User: The target is a helix-turn-helix protein from an unclassified Butyrivibrio.

Target sequence: MTSKAYIDEIRRKVRRYRIELSITQTDMAEMTGLSLSFIKKFENGNSISAENLFKILIVLDLADMVNNSIPDLEKSPSAYIESQKNKTKQRAHKKSADRKTNFKWGDEQ

Starting nanobody, numbered sequentially along the chain: EVQLVESGGGLVQPGGSLTLSCAASGFTGKFPYMAWYRQAPGKKRELVAGVSVAARTTYMDSVKGRFTISRDNAKNSVYLQMNSLRAEDTAVYYCAATSSISSLDNPEYWGQGTLVTVSS

Here is the predicted structure of the unmutated complex.
């Protein structure tokens, strides 16, 4: 399957999610900071940067799901074994294990 | 101009319940995120609960199971049902909102606050 085929499926699913949540294209533009013309063109087949796609995914509460579907290899058994070999003084300041791809609003960073 | 107006604060006994409401005016879009914060005397303001336009909720640990946030997207209103109230819940409660995801760390709009006092 081509990269174009993958993004076309995501475009279709994201548009359906927006409609099911009663979010208009104008609402999406205002919430993401993207122009209305950009939202319309994306939904009509235009390409999109990964960063701009994630702005849309954040509005729809889908960004965490997408991020979590890509394994974090720093948490693999191999990465764990390496950390044990270096555990003298290698307490890297670890972010929360359940850190979300959506950040929390307000002071909870 | 955008205004957030809280209501529903008051004096309540431990174990009691209150419902806070916040209505927005002067804004025609939808807020991607609305939240309740609180500030007790001598403490920093803290996030109590938040809700996205897609209805995803978050809660601080100490209120999970006792408080419920909800919103009405058509009215740009947010509500906080507070049950099983404790003395430590005594604070000024603030409604907050953001108009875009680009300002996620600092809500742009704040209400005046409504006082909740939990005491026998």
């Amino acid at each position: 399957m081509t990269s174009k085929a993958y993004i076309d499926e995501i475009r279709r699913k994201v548009r359906r999610y927006r409609i099911e949540l009663s979010i208009t294209q104008t609402d999406m533009a205002e919430m993401t900071g993207l122009s209305l013309s950009f939202i319309k063109k994306f939904e009509n087949g235009n390409s999109i940067s990964a960063e701009n796609l994630f702005k849309i995914l954040i509005v729809l509460d889908l960004a965490d799901m997408v991020n979590n579907s890509i394994p974090d290899l720093e948490k693999s058994p191999s990465a764990y074994i390496e950390s044990q070999k270096n555990k003298t003084k290698q307490r890297a300041h670890k972010k929360s294990a359940d850190r979300k791809t959506n950040f929390k609003w307000g002071d909870e960073q | 101009e955008v205004q957030l107006v809280e209501s529903g604060g008051g004096l309540v006994q431990p174990g009691g319940s209150l419902t806070l409401s916040c209505a927005a005016s002067g804004f025609t879009g939808k807020f991607p995120y609305m939240a309740w914060y609180r500030q007790a005397p001598g403490k920093k303001r803290e996030l109590v609960a938040g809700v996205s336009v897609a209805a995803r909720t978050t809660y601080m640990d100490s209120v999970k199971g006792r408080f419920t946030i909800s919103r009405d997207n058509a009215k740009n209103s947010v509500y906080l049902q507070m049950n099983s109230l404790r003395a430590e819940d005594t604070a000024v409660y603030y409604c907050a909102a953001t108009s875009s995801i680009s300002s996620l760390d600092n809500p742009e709009y704040w209400g005046q606050g409504t006082l909740v006092t939990v005491s026998s």

Model: All the structures and outcomes here come from computational predictions of the binding interface, not from measurements.

User: What does R56Y+T58N do to the nanobody?

Model: It comes out far behind in the prediction. In CDR2, R56 lies against target D61 and forms a salt bridge with it, while T58 has no steady partner. The variant cannot be placed reliably on the target. Losing the charge pair is a plausible cause, though the two edits are not separated. The starting design remains the parent.

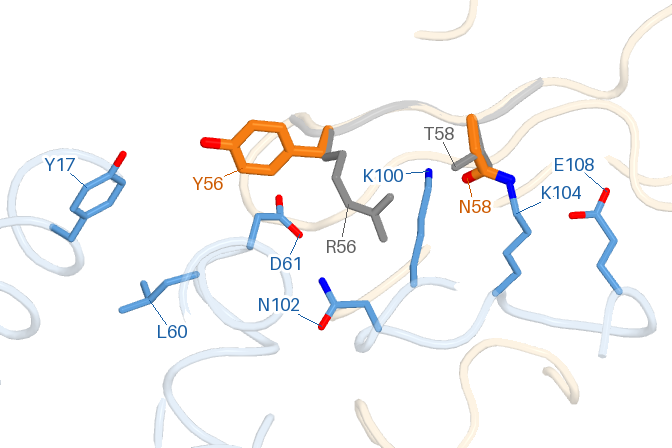
R56Y+T58N laid onto the parent's pose near target Y17, L60 and D61, with old side chains gray, new ones orange and target residues blue. In every panel, a dashed line is a polar contact in that particular model; some don't hold up in repeat predictions, and the text doesn't count them.

User: How about K30N+V53E?

Model: This pair is predicted to be very damaging and is dropped. K30 in CDR1 makes a salt bridge with target D27, and V53 in CDR2 rests on target I23 and M31. No dependable pose emerges after the edits. Removing a positive charge near an aspartate could hurt, as could pushing a carboxylate against nonpolar side chains.

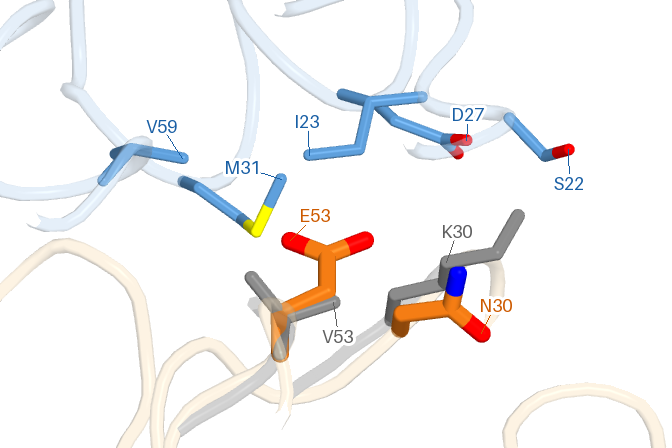
K30N+V53E laid onto the parent's pose, with target I23, D27 and M31.

User: And S99W, in CDR3?

Model: Computed binding falls sharply, so the parent stays. S99 only grazes target E30 and M31, and with tryptophan there the binding arrangement becomes uncertain. The large ring may not fit the loop's bound shape.

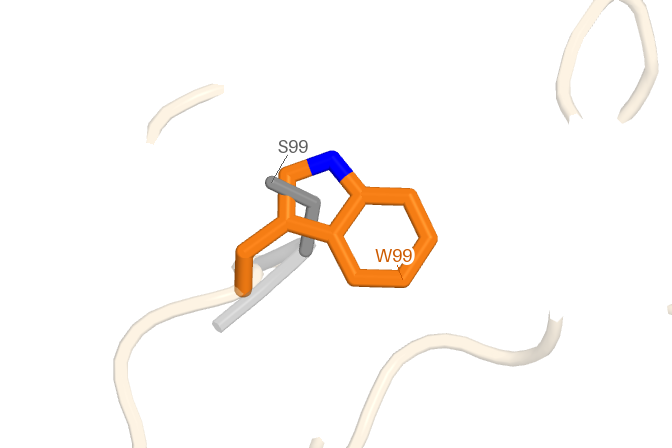
S99W laid onto the parent's pose, with no target residue close enough to draw.

User: What happens with Y33D?

Model: It is a large predicted loss and is not kept. Y33 in CDR1 has no lasting contact with the target, yet aspartate leaves the complex poorly defined. Contacts do not explain this, although the aromatic ring might support the nanobody's own loops.

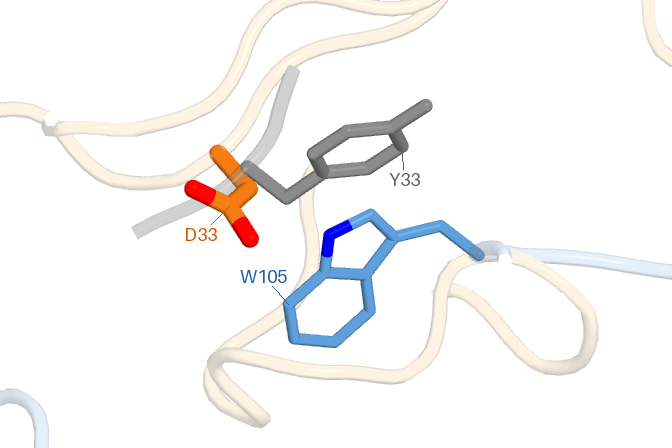
Y33D laid onto the parent's pose, with target W105.

User: What about P107L?

Model: It comes out ahead in the prediction and becomes the parent. Neither proline nor leucine at this CDR3 position touches the target consistently, but the pose moves. Any benefit seems indirect, perhaps from releasing proline's constraint on the backbone.

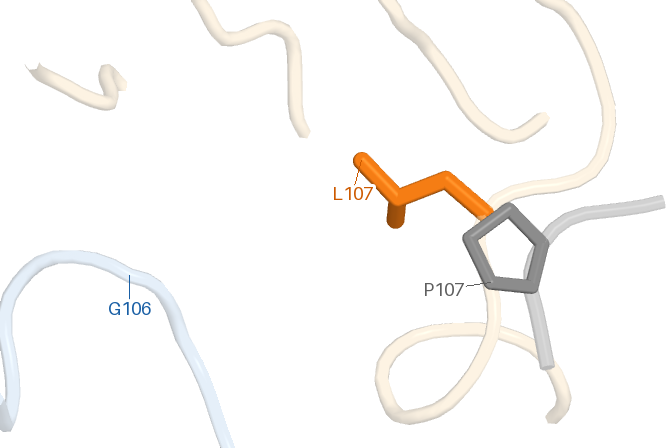
P107L, with target G106.

User: How does A55G fare on that parent?

Model: Computed binding goes up, and the edit is carried forward. A55 in CDR2 has no steady contact, whereas G55 brushes target D61. As the pose adjusts, binder R56 gains a backbone hydrogen bond to D61, and binder A54 loses its packing against target L21. Glycine's flexibility may let the loop settle more comfortably around the aspartate.

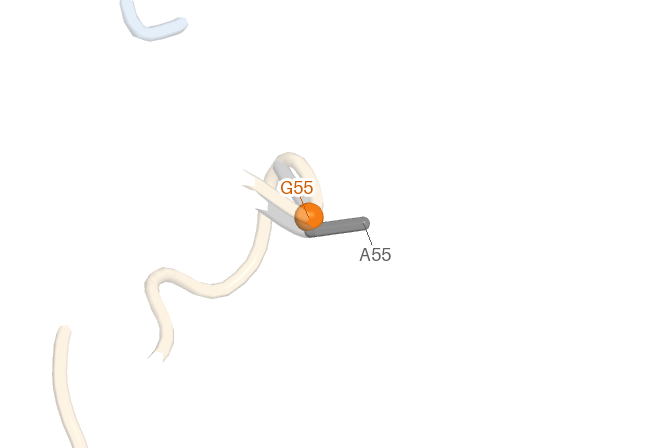
A55G with the old binder laid onto the new pose and no target residue near enough to draw.

User: What does S99F do?

Model: It lands far behind the parent in the prediction, so serine stays. The light contacts of S99 with target E30 and M31 give way to a complex with no trustworthy pose. Together with S99W, this suggests that the position has little room for an aromatic ring.

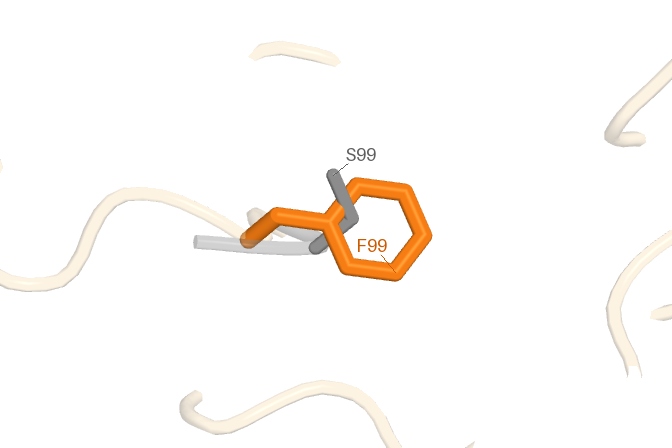
S99F laid onto the parent's pose, with no target residue within drawing range.

User: And G29E+R56Y?

Model: The round is a heavy predicted loss, and neither edit is kept. G29 in CDR1 skims target D27 and E30, while R56 now packs against and hydrogen-bonds to target D61 and forms a salt bridge with D64. The variant has no convincing placement. Both edits make the binder more negative beside acidic target residues, so either could be responsible.

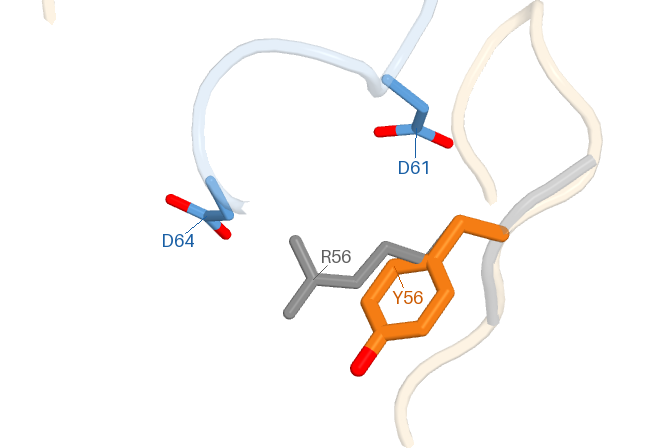
R56Y from this pair laid onto the parent's pose, with target D61 and D64.

User: What comes of S100N?

Model: It is predicted to be tolerated, with no real change, and the parent stays. S100 in CDR3 lightly touches target M31, while asparagine hydrogen-bonds to the backbone of target E30. The new bond may only repay the cost of taking those polar groups out of water.

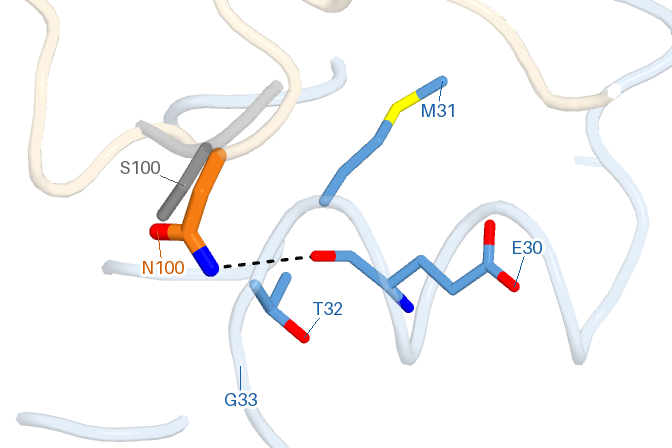
S100N, with target E30, M31, T32 and G33.

User: How about P32V+V53I?

Model: The pair is predicted to be advantageous and gives the new parent. In CDR1, V32 keeps proline's contact with target M31 and also reaches V59. I53 covers target I23 and M31, as valine does. The pose shifts, bringing binder I101 against M31, while binder K30 loses its contact with M31 and R56 its backbone hydrogen bond to target D61. Fuller nonpolar packing around the methionine may explain the gain, but neither edit can be credited alone.

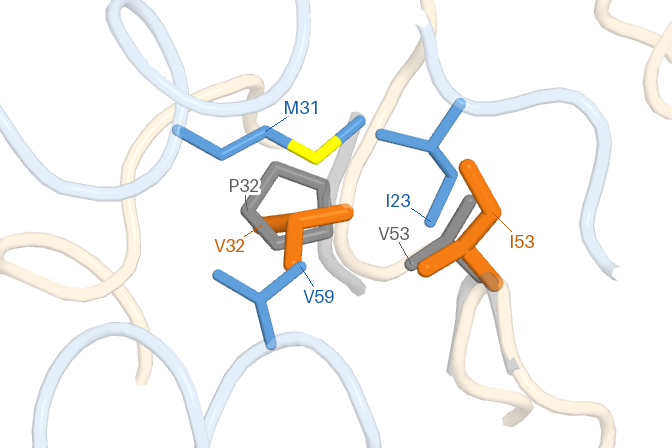
P32V+V53I, with target I23, M31 and V59.

User: What does I101P do?

Model: Computed binding drops steeply, and the edit is discarded. I101 in CDR3 nestles against target M31, T32, K55, I58 and V59, and its backbone hydrogen-bonds to that of M31. With proline, no reliable pose is found. Proline lacks a backbone NH and restricts the loop, so it could upset both the bond and the packing.

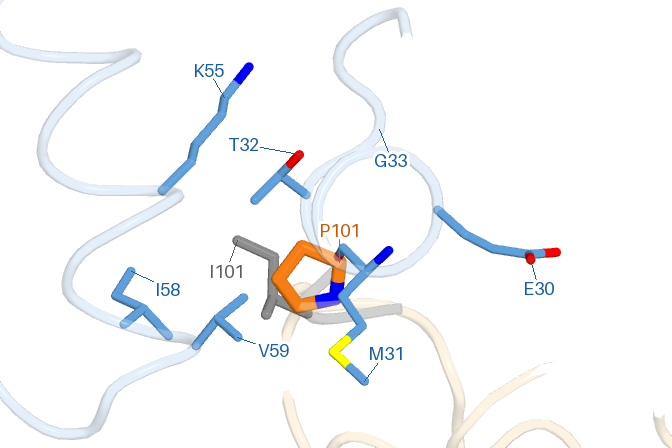
I101P laid onto the parent's pose, with target M31, T32, K55, I58 and V59.

User: And G29R+S52G?

Model: It comes out about level in the prediction, so the parent is retained. Where G29 just reaches target D27, R29 packs against target E30 and forms a salt bridge with it. Binder S99 also gains packing and a hydrogen bond with E30. In CDR2, however, G52 gives up serine's hydrogen bond to target D61 and merely grazes target W105. Binder K30, A54 and I101 also lose packing with target D27, D61 and M31, respectively. The gains and losses appear to cancel.

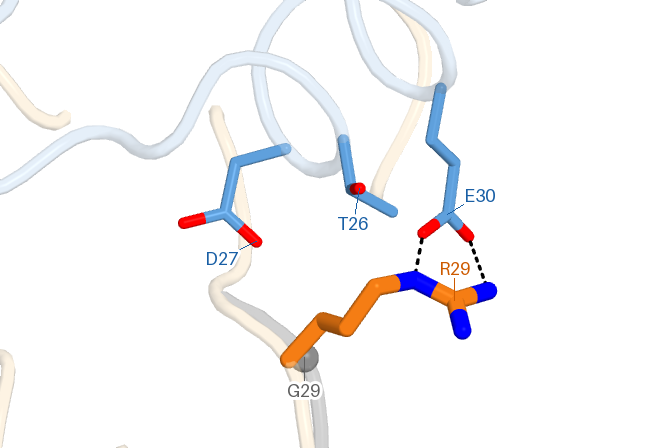
G29R with the old binder laid onto the new pose, beside target T26, D27 and E30.

User: What happens with I101N?

Model: It is predicted to be severely damaging, and isoleucine stays. Asparagine preserves the backbone hydrogen bond with target M31 but loses the packing against M31, T32, K55, I58 and V59. That suggests the bond alone is not enough, and that this patch favors a nonpolar side chain.

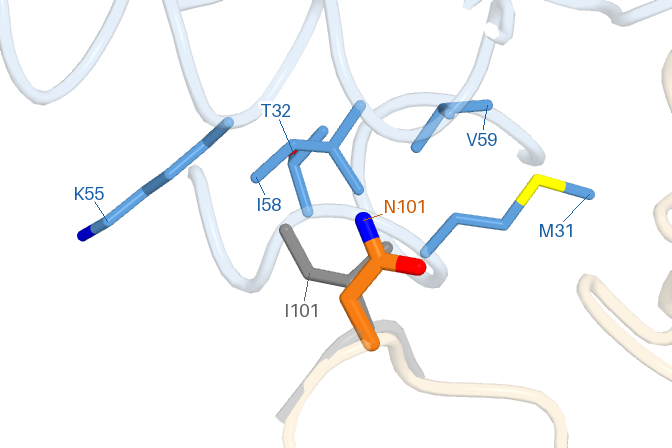
I101N, with target M31, T32, K55, I58 and V59.

User: How does K30L+I101V fare?

Model: This round is a large predicted loss, leaving the parent unchanged. L30 lies against target D27 and M31 but lacks lysine's salt bridge with D27 and hydrogen bond to the backbone of target S22. V101 keeps the backbone bond and the contacts with target K55, I58 and V59, but no longer packs against M31 or T32. The pose moves, and binder R56 gains a salt bridge with target D61. The lost lysine, the shorter side chain at 101, or both may outweigh that gain.

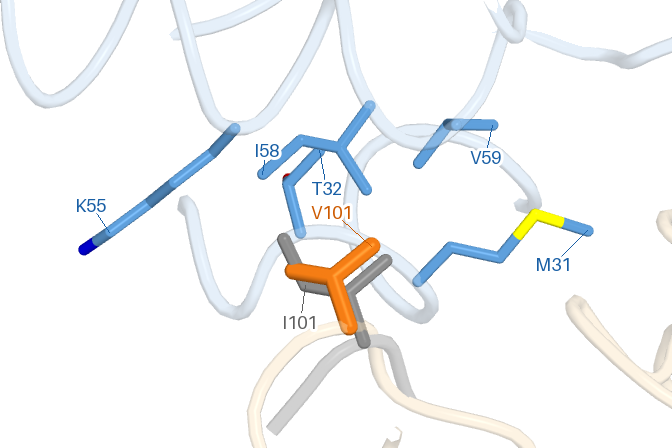
I101V from this pair, with target M31, T32, K55, I58 and V59.

User: What about A54G?

Model: Computed binding goes down a long way, so alanine is kept. A54 in CDR2 sits against target D61, whereas glycine only brushes L21 and D61. The pose changes, and binder I101 loses its packing with target M31. The methyl group may help seat the loop, or glycine may make it too loose here.

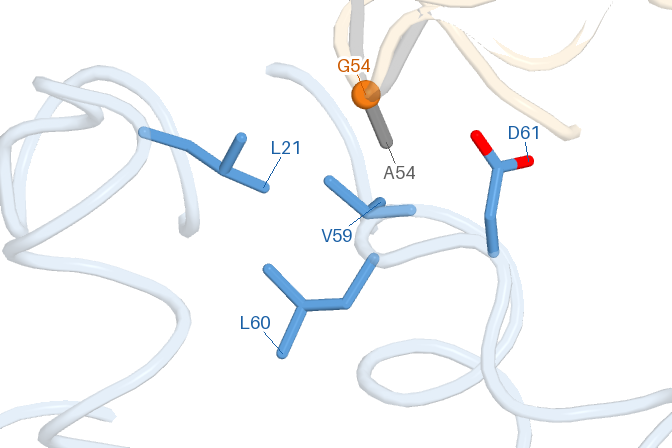
A54G, with target L21, V59, L60 and D61.

User: And R56E?

Model: It falls far behind in the prediction and is set aside. R56 rests on target D61 and forms a salt bridge with D64, while the glutamate variant has no settled pose. Repulsion from those aspartates is a likely reason. A need for positive charge here would also fit both rounds containing R56Y.

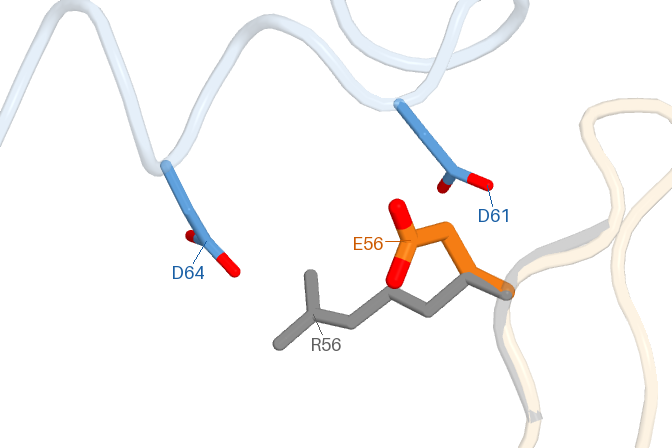
R56E laid onto the parent's pose, with target D61 and D64.

User: Which design is best overall?

Model: The one carrying P32V+V53I+A55G+P107L. It comes out far ahead of the start in the prediction, and its interface is modelled with moderate confidence.

Its sequence is: EVQLVESGGGLVQPGGSLTLSCAASGFTGKFVYMAWYRQAPGKKRELVAGVSIAGRTTYMDSVKGRFTISRDNAKNSVYLQMNSLRAEDTAVYYCAATSSISSLDNLEYWGQGTLVTVSS

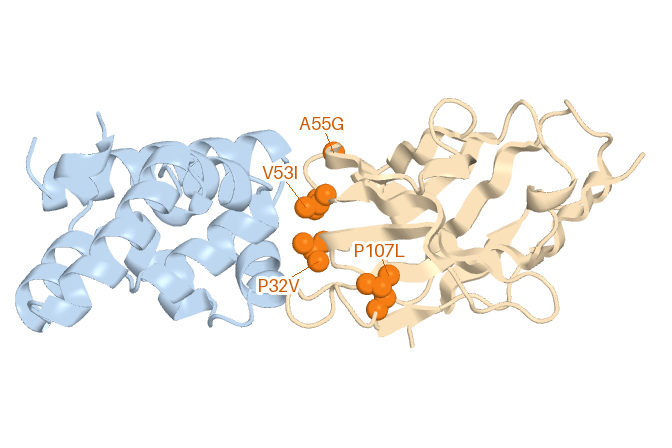
The whole final complex, with the target pale blue, the binder pale orange and the side chains that differ from the start as orange spheres.

User: What does this target want from a binder?

Model: The predictions favor nonpolar packing around target M31 and the other helical residues T32, I58 and V59, extending to I23 in a loop. Binder I101 supplies much of it along with a backbone hydrogen bond, and V32 and I53 are favored as a pair. Around that patch, they favor positive side chains facing the target's aspartates: binder K30 at D27, and R56 at D61 and D64. The evidence is firmer for R56, since K30 is only changed alongside other edits.

In the binder's loops, the predictions prefer alanine at 54, glycine at 55 and leucine at 107. They disfavor aromatic rings at 99, proline or asparagine at 101, glycine at 54, and acidic residues at 33 or 56. Extra polar contacts with target E30 bring no net predicted gain in the variants tried.